Scientist: Let's start with the target, ATP synthase F1 subunit delta from Paracholeplasma, possibly only one domain of it. In bacteria, this subunit helps tie the F1 motor to its peripheral stalk. The starting binder is a nanobody, numbered sequentially along its chain.
Target: MSSLSYQYAEALYALAVEQKQTDAMVSELKQFISQYHGQLESLLNHPKVSTSDKKSLISGLNLNPLMVHFLYVLIDNQRLMEVHAILNSYQTLLDQQHQVLRAKVYSNKPLSKTELEGIKVALQTKLNRTAHLENVIDPTIVGGIKIAYEGNVVDHTINQFIASLSETLKA
Starting binder: QVQLVESGGGLVQAGGSLRLSCAASGFDFSGWGRYWYRQAPGKEREWVAAILPSSGFTEYADSVKGRFTISRDNAKNTVYLQMNSLKPEDTAVYYCYVLAGRQYWGQGTQVTVSA

Predicted complex (target, then binder):
Amino acid sequence: MSSLSYQYAEALYALAVEQKQTDAMVSELKQFISQYHGQLESLLNHPKVSTSDKKSLISGLNLNPLMVHFLYVLIDNQRLMEVHAILNSYQTLLDQQHQVLRAKVYSNKPLSKTELEGIKVALQTKLNRTAHLENVIDPTIVGGIKIAYEGNVVDHTINQFIASLSETLKA
Amino acid sequence: QVQLVESGGGLVQAGGSLRLSCAASGFDFSGWGRYWYRQAPGKEREWVAAILPSSGFTEYADSVKGRFTISRDNAKNTVYLQMNSLKPEDTAVYYCYVLAGRQYWGQGTQVTVSA
């Protein structure tokens, strides 16, 4: 059973997917939370401060419009105090998304479907993760491939490419 | 150019009163919360009072409740701080503050309360 905070995180995540802003919304939540202390926090949670005044405080924070709308929903439902838990749940949803590894495979010439499938299986086995590959042509690559994912670069130059191809042919 | 300019500070004896003004220009701040802060020598800047735009809700630091009153005149784009029953501990530079997409601070006005 999902907690209420997880349900709000799912709703934000679904909207962010639709607008292709899933990573940006983590930054927006962190930006809001970095300001959510002291007098601002006191006023936003104050039982005698009107919803309209709370929304005016939010509008002054220079946040992305999707995040502003989401915070208004939290204010309307008296759930703004849950915002830290919502961030944690949202990060969990993003971590689950990143379980699907997206990698670019750079090569001098287009790789065959068989070659791409072989590389995909090898990468999935090495990293114990599901992978989605995109073949990108880079004329500067000589005799091999370069695999880039999540800020990492794995260089399968001439010797490694040949060894990988030799193993595929043995099967 | 957006400016917040405080005035009305000065030297006053304990038990006296002062009224500070913060006049804004270059932007209409009536739709945002407006605040007074103060900073005594060698201390961190501390919140004093707030007035919120829709309802006019006001809130005060415990140290000034019952003595200070924040108010506004939106037609003049101005916020006020009426300070009564002043104490030497109220001696500080008083700042006007607004958060409206970015932080806006006035340059401050000195209030000195002598024993």
How does it sit?

Colleague: Mostly through its second CDR. The binder's Leu52 packs against the target's Leu43, Val49 and Asp53, and its Phe57 covers the target's His46, Lys48 and Val49. Binder Ser54 and Ser55 hydrogen-bond around the target's Ser52 and Asp53. At the edges, binder Tyr35 meets the target's Leu43, Trp47 its Gln39, Leu99 its Gly60 and Leu61, and Gly101 pairs backbone to backbone with Gly60. One caution: the structures and binding effects we discuss are plausible, but all are computed and none is measured.

Scientist: The first step combines W32I, L52T and F57H. What changes?

Colleague: Leu52 and Phe57 make the contacts just described, while Trp32 only grazes the target's Ser56, Ser59 and Gly60. The triple edit is predicted to bind worse, so the baseline stays. The model gives no reliable placement for the new side chains. Thr52 and His57 are more polar than what they replace, which probably suits the greasy contacts less.

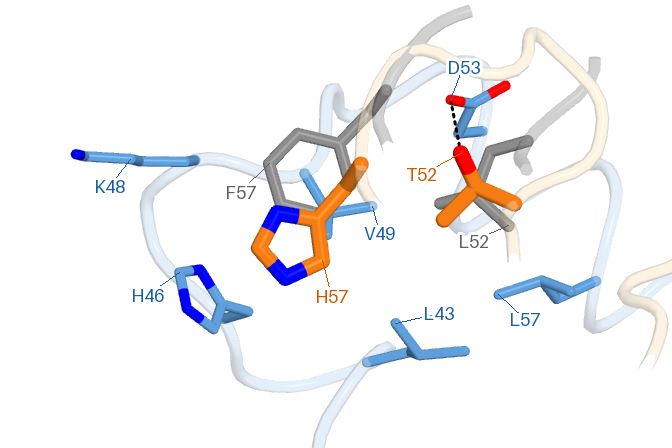
Close-up of F57H and L52T, with old side chains gray, new ones orange and the target's Leu43, His46, Lys48, Val49, Asp53 and Leu57 blue. The close-ups each come from a single predicted structure, whose polar contacts are dashed; the text goes by what most predictions agree on, which may be fewer bonds.

Scientist: Next, P53Y with G56R?

Colleague: Both old residues touch the target lightly: Pro53 at Asp53 and Ser56, Gly56 at Asp53. Predicted affinity decreases sharply, and the baseline holds. The new contacts can't be read with confidence. Two much larger side chains may simply crowd this tight loop, even though an arginine near an aspartate sounds attractive.

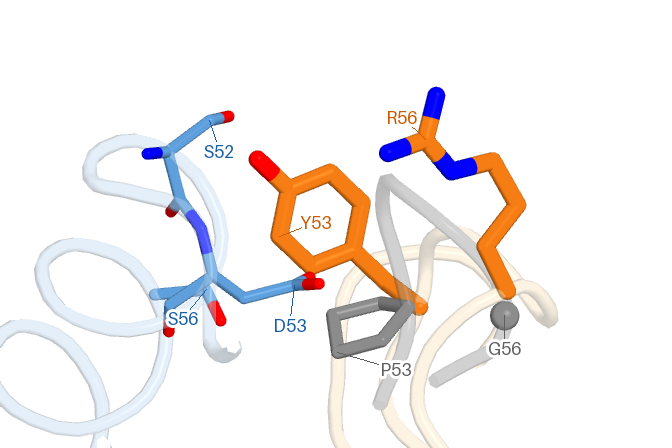
Close-up of P53Y and G56R, the variant laid onto the earlier design's pose, with the target's Ser52, Asp53 and Ser56.

Scientist: Then Y35M, S54Y and F57K together?

Colleague: Tyr35 packs on the target's Leu43, Ser54 bonds to its Ser52 and, through the backbone, to Asp53, and Phe57 covers His46, Lys48 and Val49. The modelled interface deteriorates badly, so this step is dropped. No trustworthy new pose emerges. Lys57 would probably be repelled by the target's Lys48, though the edits can't be separated.

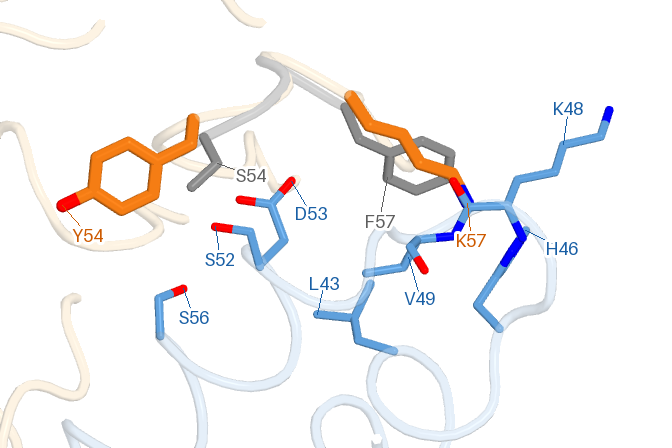
Close-up of S54Y and F57K, the variant laid onto the earlier design's pose, with the target's Leu43, His46, Lys48, Val49, Ser52, Asp53 and Ser56.

Scientist: What about W32I, G33V and A100D?

Colleague: Trp32 brushes the target's Ser56, Ser59 and Gly60, Ala100 brushes Gly60, and Gly33 has no steady contact. The trio underperforms the baseline in silico and isn't kept. Its contacts are unresolved. Ile32 offers nothing polar to the two serines, which may be part of the trouble.

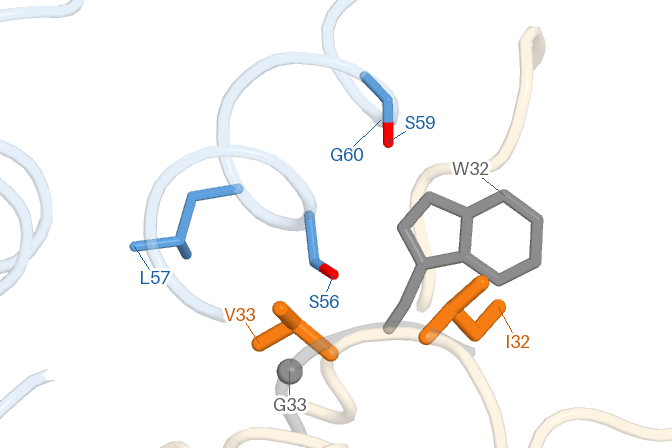
Close-up of W32I and G33V, with the target's Ser56, Leu57, Ser59 and Gly60.

Scientist: Now L99I and A100N?

Colleague: Leu99 packs on the target's Gly60 and Leu61, with Ala100 lightly at Gly60. The pair is predicted to be strongly deleterious, leaving the baseline unchanged. The model can't place either new residue dependably. Isoleucine is as greasy as leucine but differently shaped, so fit may matter here; the contacts don't settle it.

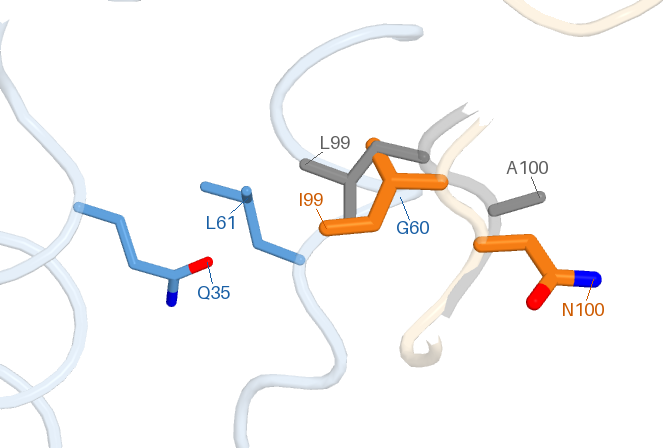
Close-up of L99I and A100N, the variant laid onto the earlier design's pose, with the target's Gln35, Gly60 and Leu61.

Scientist: And A100N again, this time with W32R?

Colleague: The old Trp32 and Ala100 make only those light contacts. This pair is predicted to bind better and becomes the new baseline. Arg32's side chain now hydrogen-bonds to the backbone of the target's Ser56 and to Ser59, and packs on Gly60. Asn100 still only grazes Gly60. The arginine's polar reach probably helps, but the two edits came together.

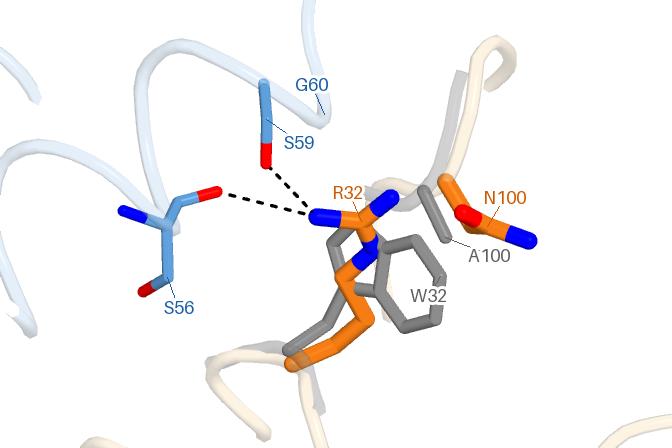
Close-up of W32R and A100N, with the target's Ser56, Ser59 and Gly60.

Scientist: On that baseline, L52M with F57I?

Colleague: Leu52 packs on the target's Leu43, Val49, Asp53 and Leu57, and Phe57 on His46, Lys48 and Val49. Predicted affinity falls a long way, so both edits are discarded. The new contacts are uncertain. Both replacements are still greasy, so greasiness alone seems not to be enough; Ile57 lacks the aromatic ring.

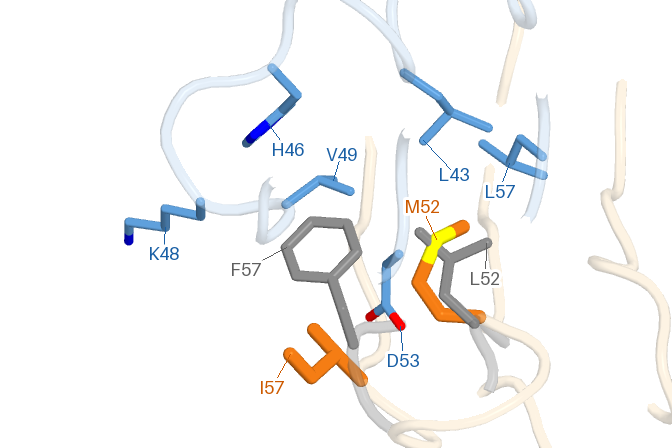
Close-up of L52M and F57I, with the target's Leu43, His46, Lys48, Val49, Asp53 and Leu57.

Scientist: R32S, A50F and S54N?

Colleague: Arg32 holds the target's Ser56, Ser59 and Gly60, Ala50 lightly meets Leu43, and Ser54 bonds to Ser52 and Asp53. The triple is predicted to bind much worse; the baseline stands. No clear pose replaces those contacts. Ser32 is short and uncharged, so it probably can't do the arginine's job, but Phe50's bulk could equally be at fault.

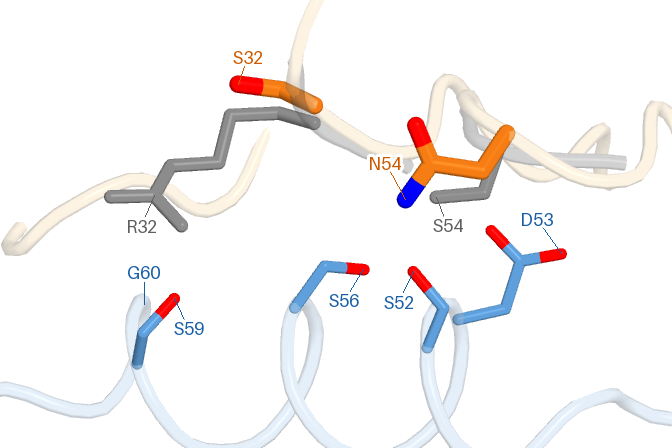
Close-up of S54N and R32S, the variant laid onto the earlier design's pose, with the target's Ser52, Asp53, Ser56, Ser59 and Gly60.

Scientist: Y35G with L99F?

Colleague: Tyr35 packs on the target's Leu43 and Leu99 on its Leu61. In silico this step underperforms heavily, and the baseline is kept. The new arrangement is unclear. Gly35 has no side chain to cover Leu43, a likely loss, though Phe99 may contribute.

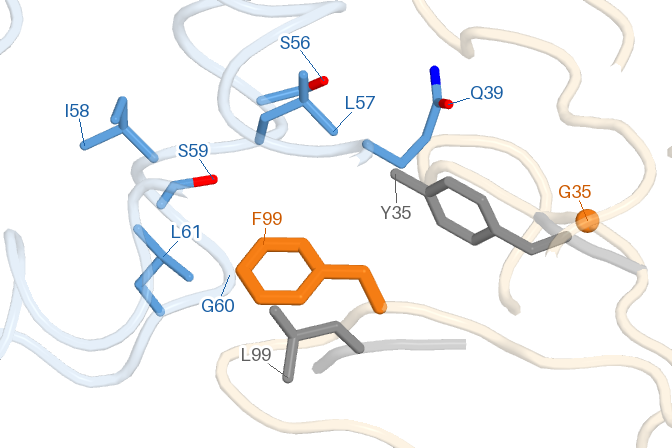
Close-up of L99F and Y35G, the variant laid onto the earlier design's pose, with the target's Gln39, Ser56, Leu57, Ile58, Ser59, Gly60 and Leu61.

Scientist: R32W, which restores the original tryptophan, plus L99P?

Colleague: Arg32 makes its hydrogen bonds to the target's Ser56 and Ser59, and Leu99 packs on Leu61. The modelled interface is far poorer, so neither edit goes forward. Nothing reliable can be said of the new contacts. Trp32 can't carry arginine's charge, and proline is rigid; either could contribute.

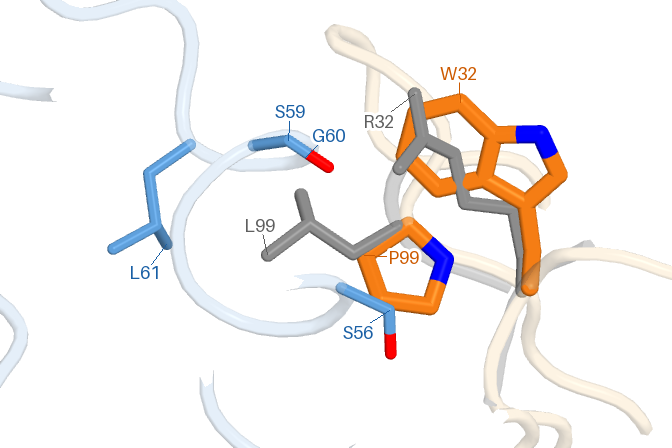
Close-up of L99P and R32W, the variant laid onto the earlier design's pose, with the target's Ser56, Ser59, Gly60 and Leu61.

Scientist: F57L and L99F?

Colleague: Phe57 covers the target's His46, Lys48 and Val49; Leu99 sits on Leu61. The pair is predicted to be severely deleterious, and the baseline remains. Neither new side chain is placed convincingly. Leu57 is smaller and not aromatic, so it probably covers less, but Phe99 clouds the reading.

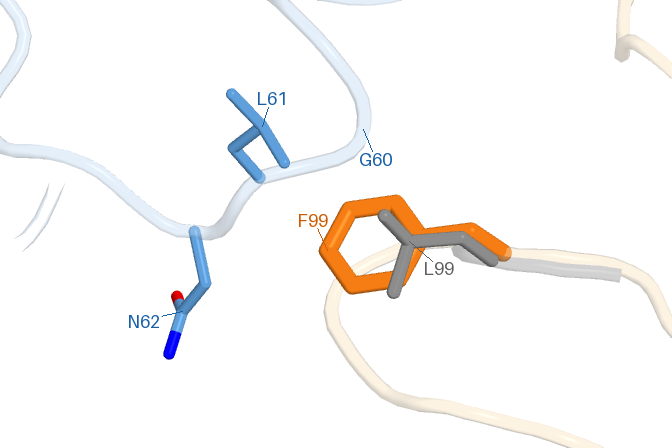
Close-up of L99F, the variant laid onto the earlier design's pose, with the target's Gly60, Leu61 and Asn62.

Scientist: A50P with S55N?

Colleague: Ala50 just reaches the target's Leu43, while Ser55 bonds to Asp53 through both backbone and side chain. Predicted affinity drops steeply, so the baseline is retained. The new contacts stay unresolved. Proline's stiffness or asparagine's extra size might disturb the loop; the step can't say which.

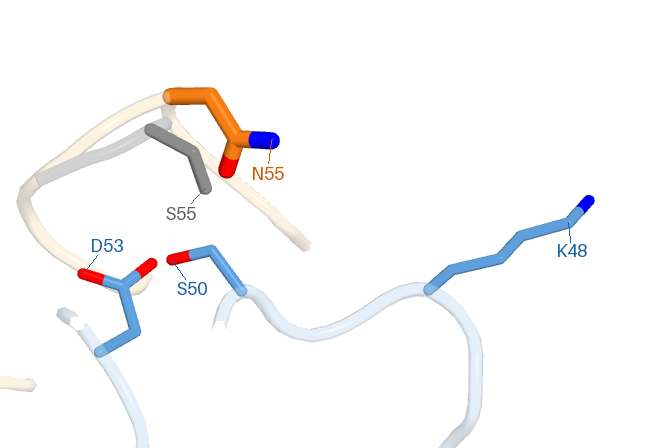
Close-up of S55N, with the target's Lys48, Ser50 and Asp53.

Scientist: L99Q, on its own?

Colleague: Leu99 packs on the target's Leu61. The single edit outperforms the baseline in silico and replaces it. Gln99 keeps the packing on Leu61 and adds a hydrogen bond to the target's Gln35. That extra polar contact is the likely reason, and here no other edit shares the credit.

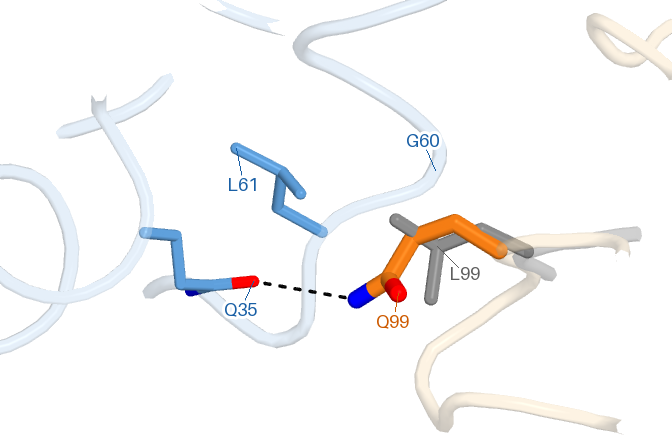
Close-up of L99Q, with the target's Gln35, Gly60 and Leu61.

Scientist: Y35W and S54N?

Colleague: Tyr35 packs on the target's Leu43; Ser54 bonds to Ser52 and Asp53. The step is predicted to be neutral, so the baseline isn't changed. Trp35 now reaches the target's Leu57 as well as Leu43. Asn54's side chain bonds to Ser52 and its backbone, and the backbone bond to Asp53 survives, but Ser54's side-chain bond there is gone. Gains and losses may cancel.

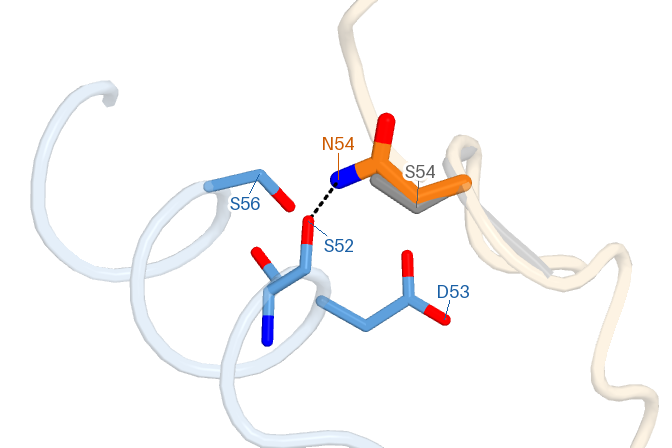
Close-up of S54N, with the target's Ser52, Asp53 and Ser56.

Scientist: R32L with N100D?

Colleague: Arg32 bonds to the target's Ser56 and Ser59 and packs on Gly60, which Asn100 grazes. The pair is predicted to bind far worse and is rejected. Its pose is too uncertain to describe. Leu32 can't form the arginine's side-chain hydrogen bonds, a probable cost; Asp100's new negative charge may add to it.

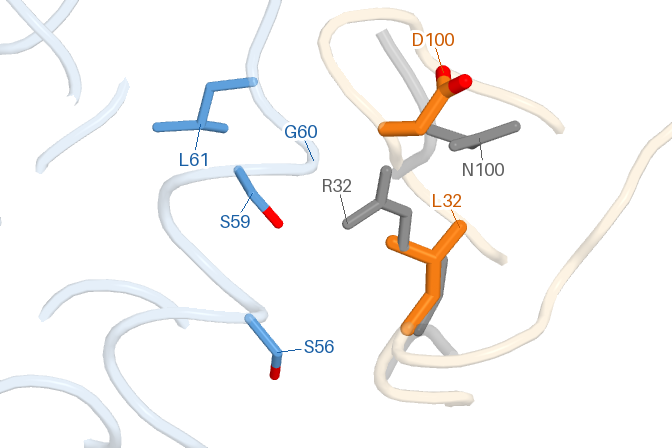
Close-up of R32L and N100D, the variant laid onto the earlier design's pose, with the target's Ser56, Ser59, Gly60 and Leu61.

Scientist: G33A, S54N and R102L?

Colleague: Gly33 lightly touches the target's Leu57, Ser54 bonds to Ser52 and Asp53, and Arg102 has no steady contact. Predicted affinity increases, and all three edits enter the new baseline. Ala33 still only touches Leu57, Leu102 contacts nothing steadily, and Asn54 makes the same Ser52 and Asp53 bonds as before. The contacts don't show which edit helps.

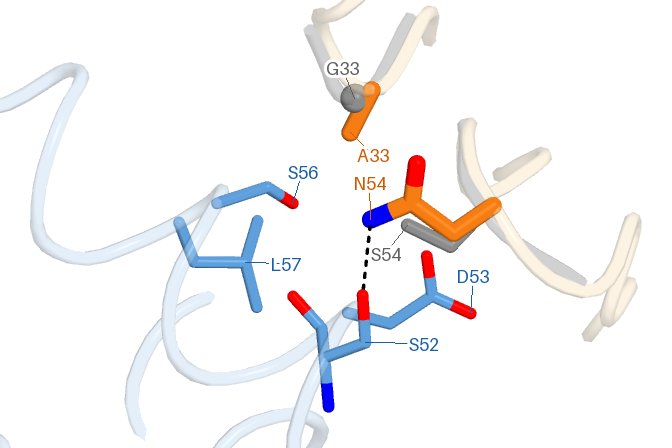
Close-up of S54N and G33A, with the target's Ser52, Asp53, Ser56 and Leu57.

Scientist: L52G alone?

Colleague: Leu52 packs on the target's Leu43, Val49 and Asp53. This single edit is predicted to be hugely damaging, so the baseline keeps its leucine. No dependable pose results. Glycine has no side chain to fill that space, the probable cause.

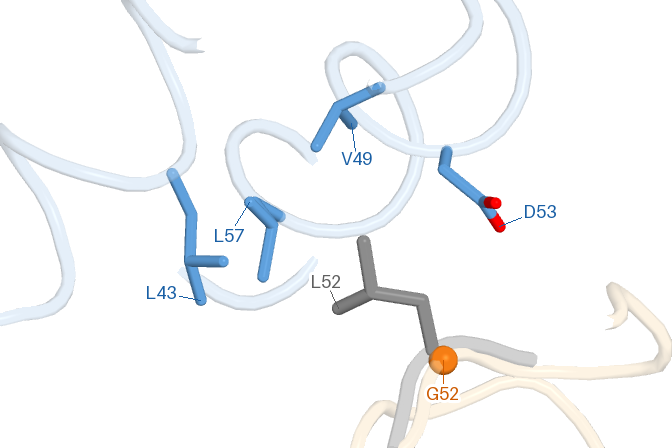
Close-up of L52G, the variant laid onto the earlier design's pose, with the target's Leu43, Val49, Asp53 and Leu57.

Scientist: And Q103E?

Colleague: Gln103 has no steady target contact. The edit makes essentially no predicted difference, so the baseline isn't replaced. Glu103 touches nothing steadily either, which fits.

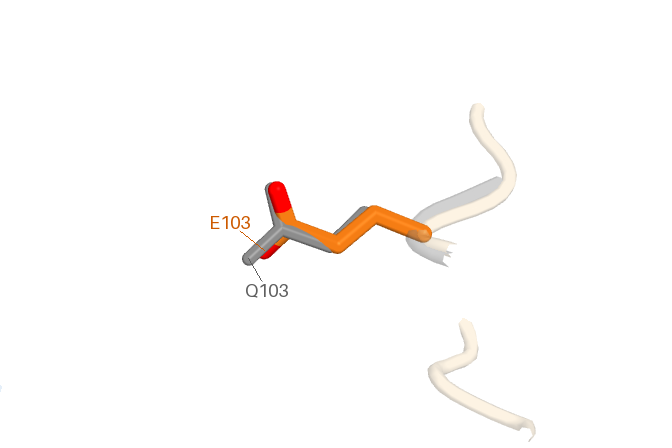
Close-up of Q103E, with no target residue close enough to be drawn.

Scientist: So which design comes out best?

Colleague: The baseline from the G33A, S54N and R102L step, which also carries W32R, A100N and L99Q. It is predicted to bind far better than the starting design.
Final binder: QVQLVESGGGLVQAGGSLRLSCAASGFDFSGRARYWYRQAPGKEREWVAAILPNSGFTEYADSVKGRFTISRDNAKNTVYLQMNSLKPEDTAVYYCYVQNGLQYWGQGTQVTVSA

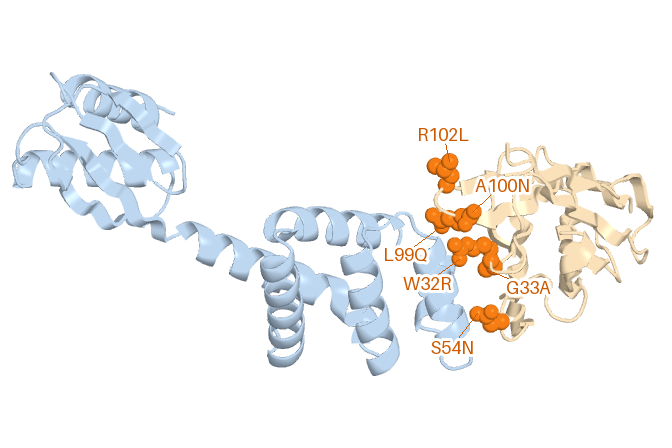
The whole final complex, target pale blue and binder pale orange, with side chains that differ from the start as orange spheres.

Scientist: What does this target want from a binder?

Colleague: The predictions favor a greasy centre with polar edges. Keep Leu52 against the target's Leu43 and Val49: glycine fails alone, and threonine and methionine fail in company. Keep Phe57 over His46, Lys48 and Val49; histidine, lysine, isoleucine and leucine all sit in losing steps, though never alone. Position 35 favors a large aromatic, tyrosine or perhaps tryptophan, over methionine or glycine.

At the edges, position 32 favors a long, positively charged arginine near Ser56, Ser59 and Gly60, and position 99 favors glutamine, which reaches Gln35. Near Ser52 and Asp53, small polar residues look best: Ser55, and serine or asparagine at 54. Asn100 is acceptable beside Arg32, while aspartate appears only in losing steps. Avoid bulk at 53 and 56, and bulk or proline at 50, with the caution that those edits were always paired. Ala33 and Leu102 arrived with Asn54, so their separate value is unknown, and position 103 looks free to vary.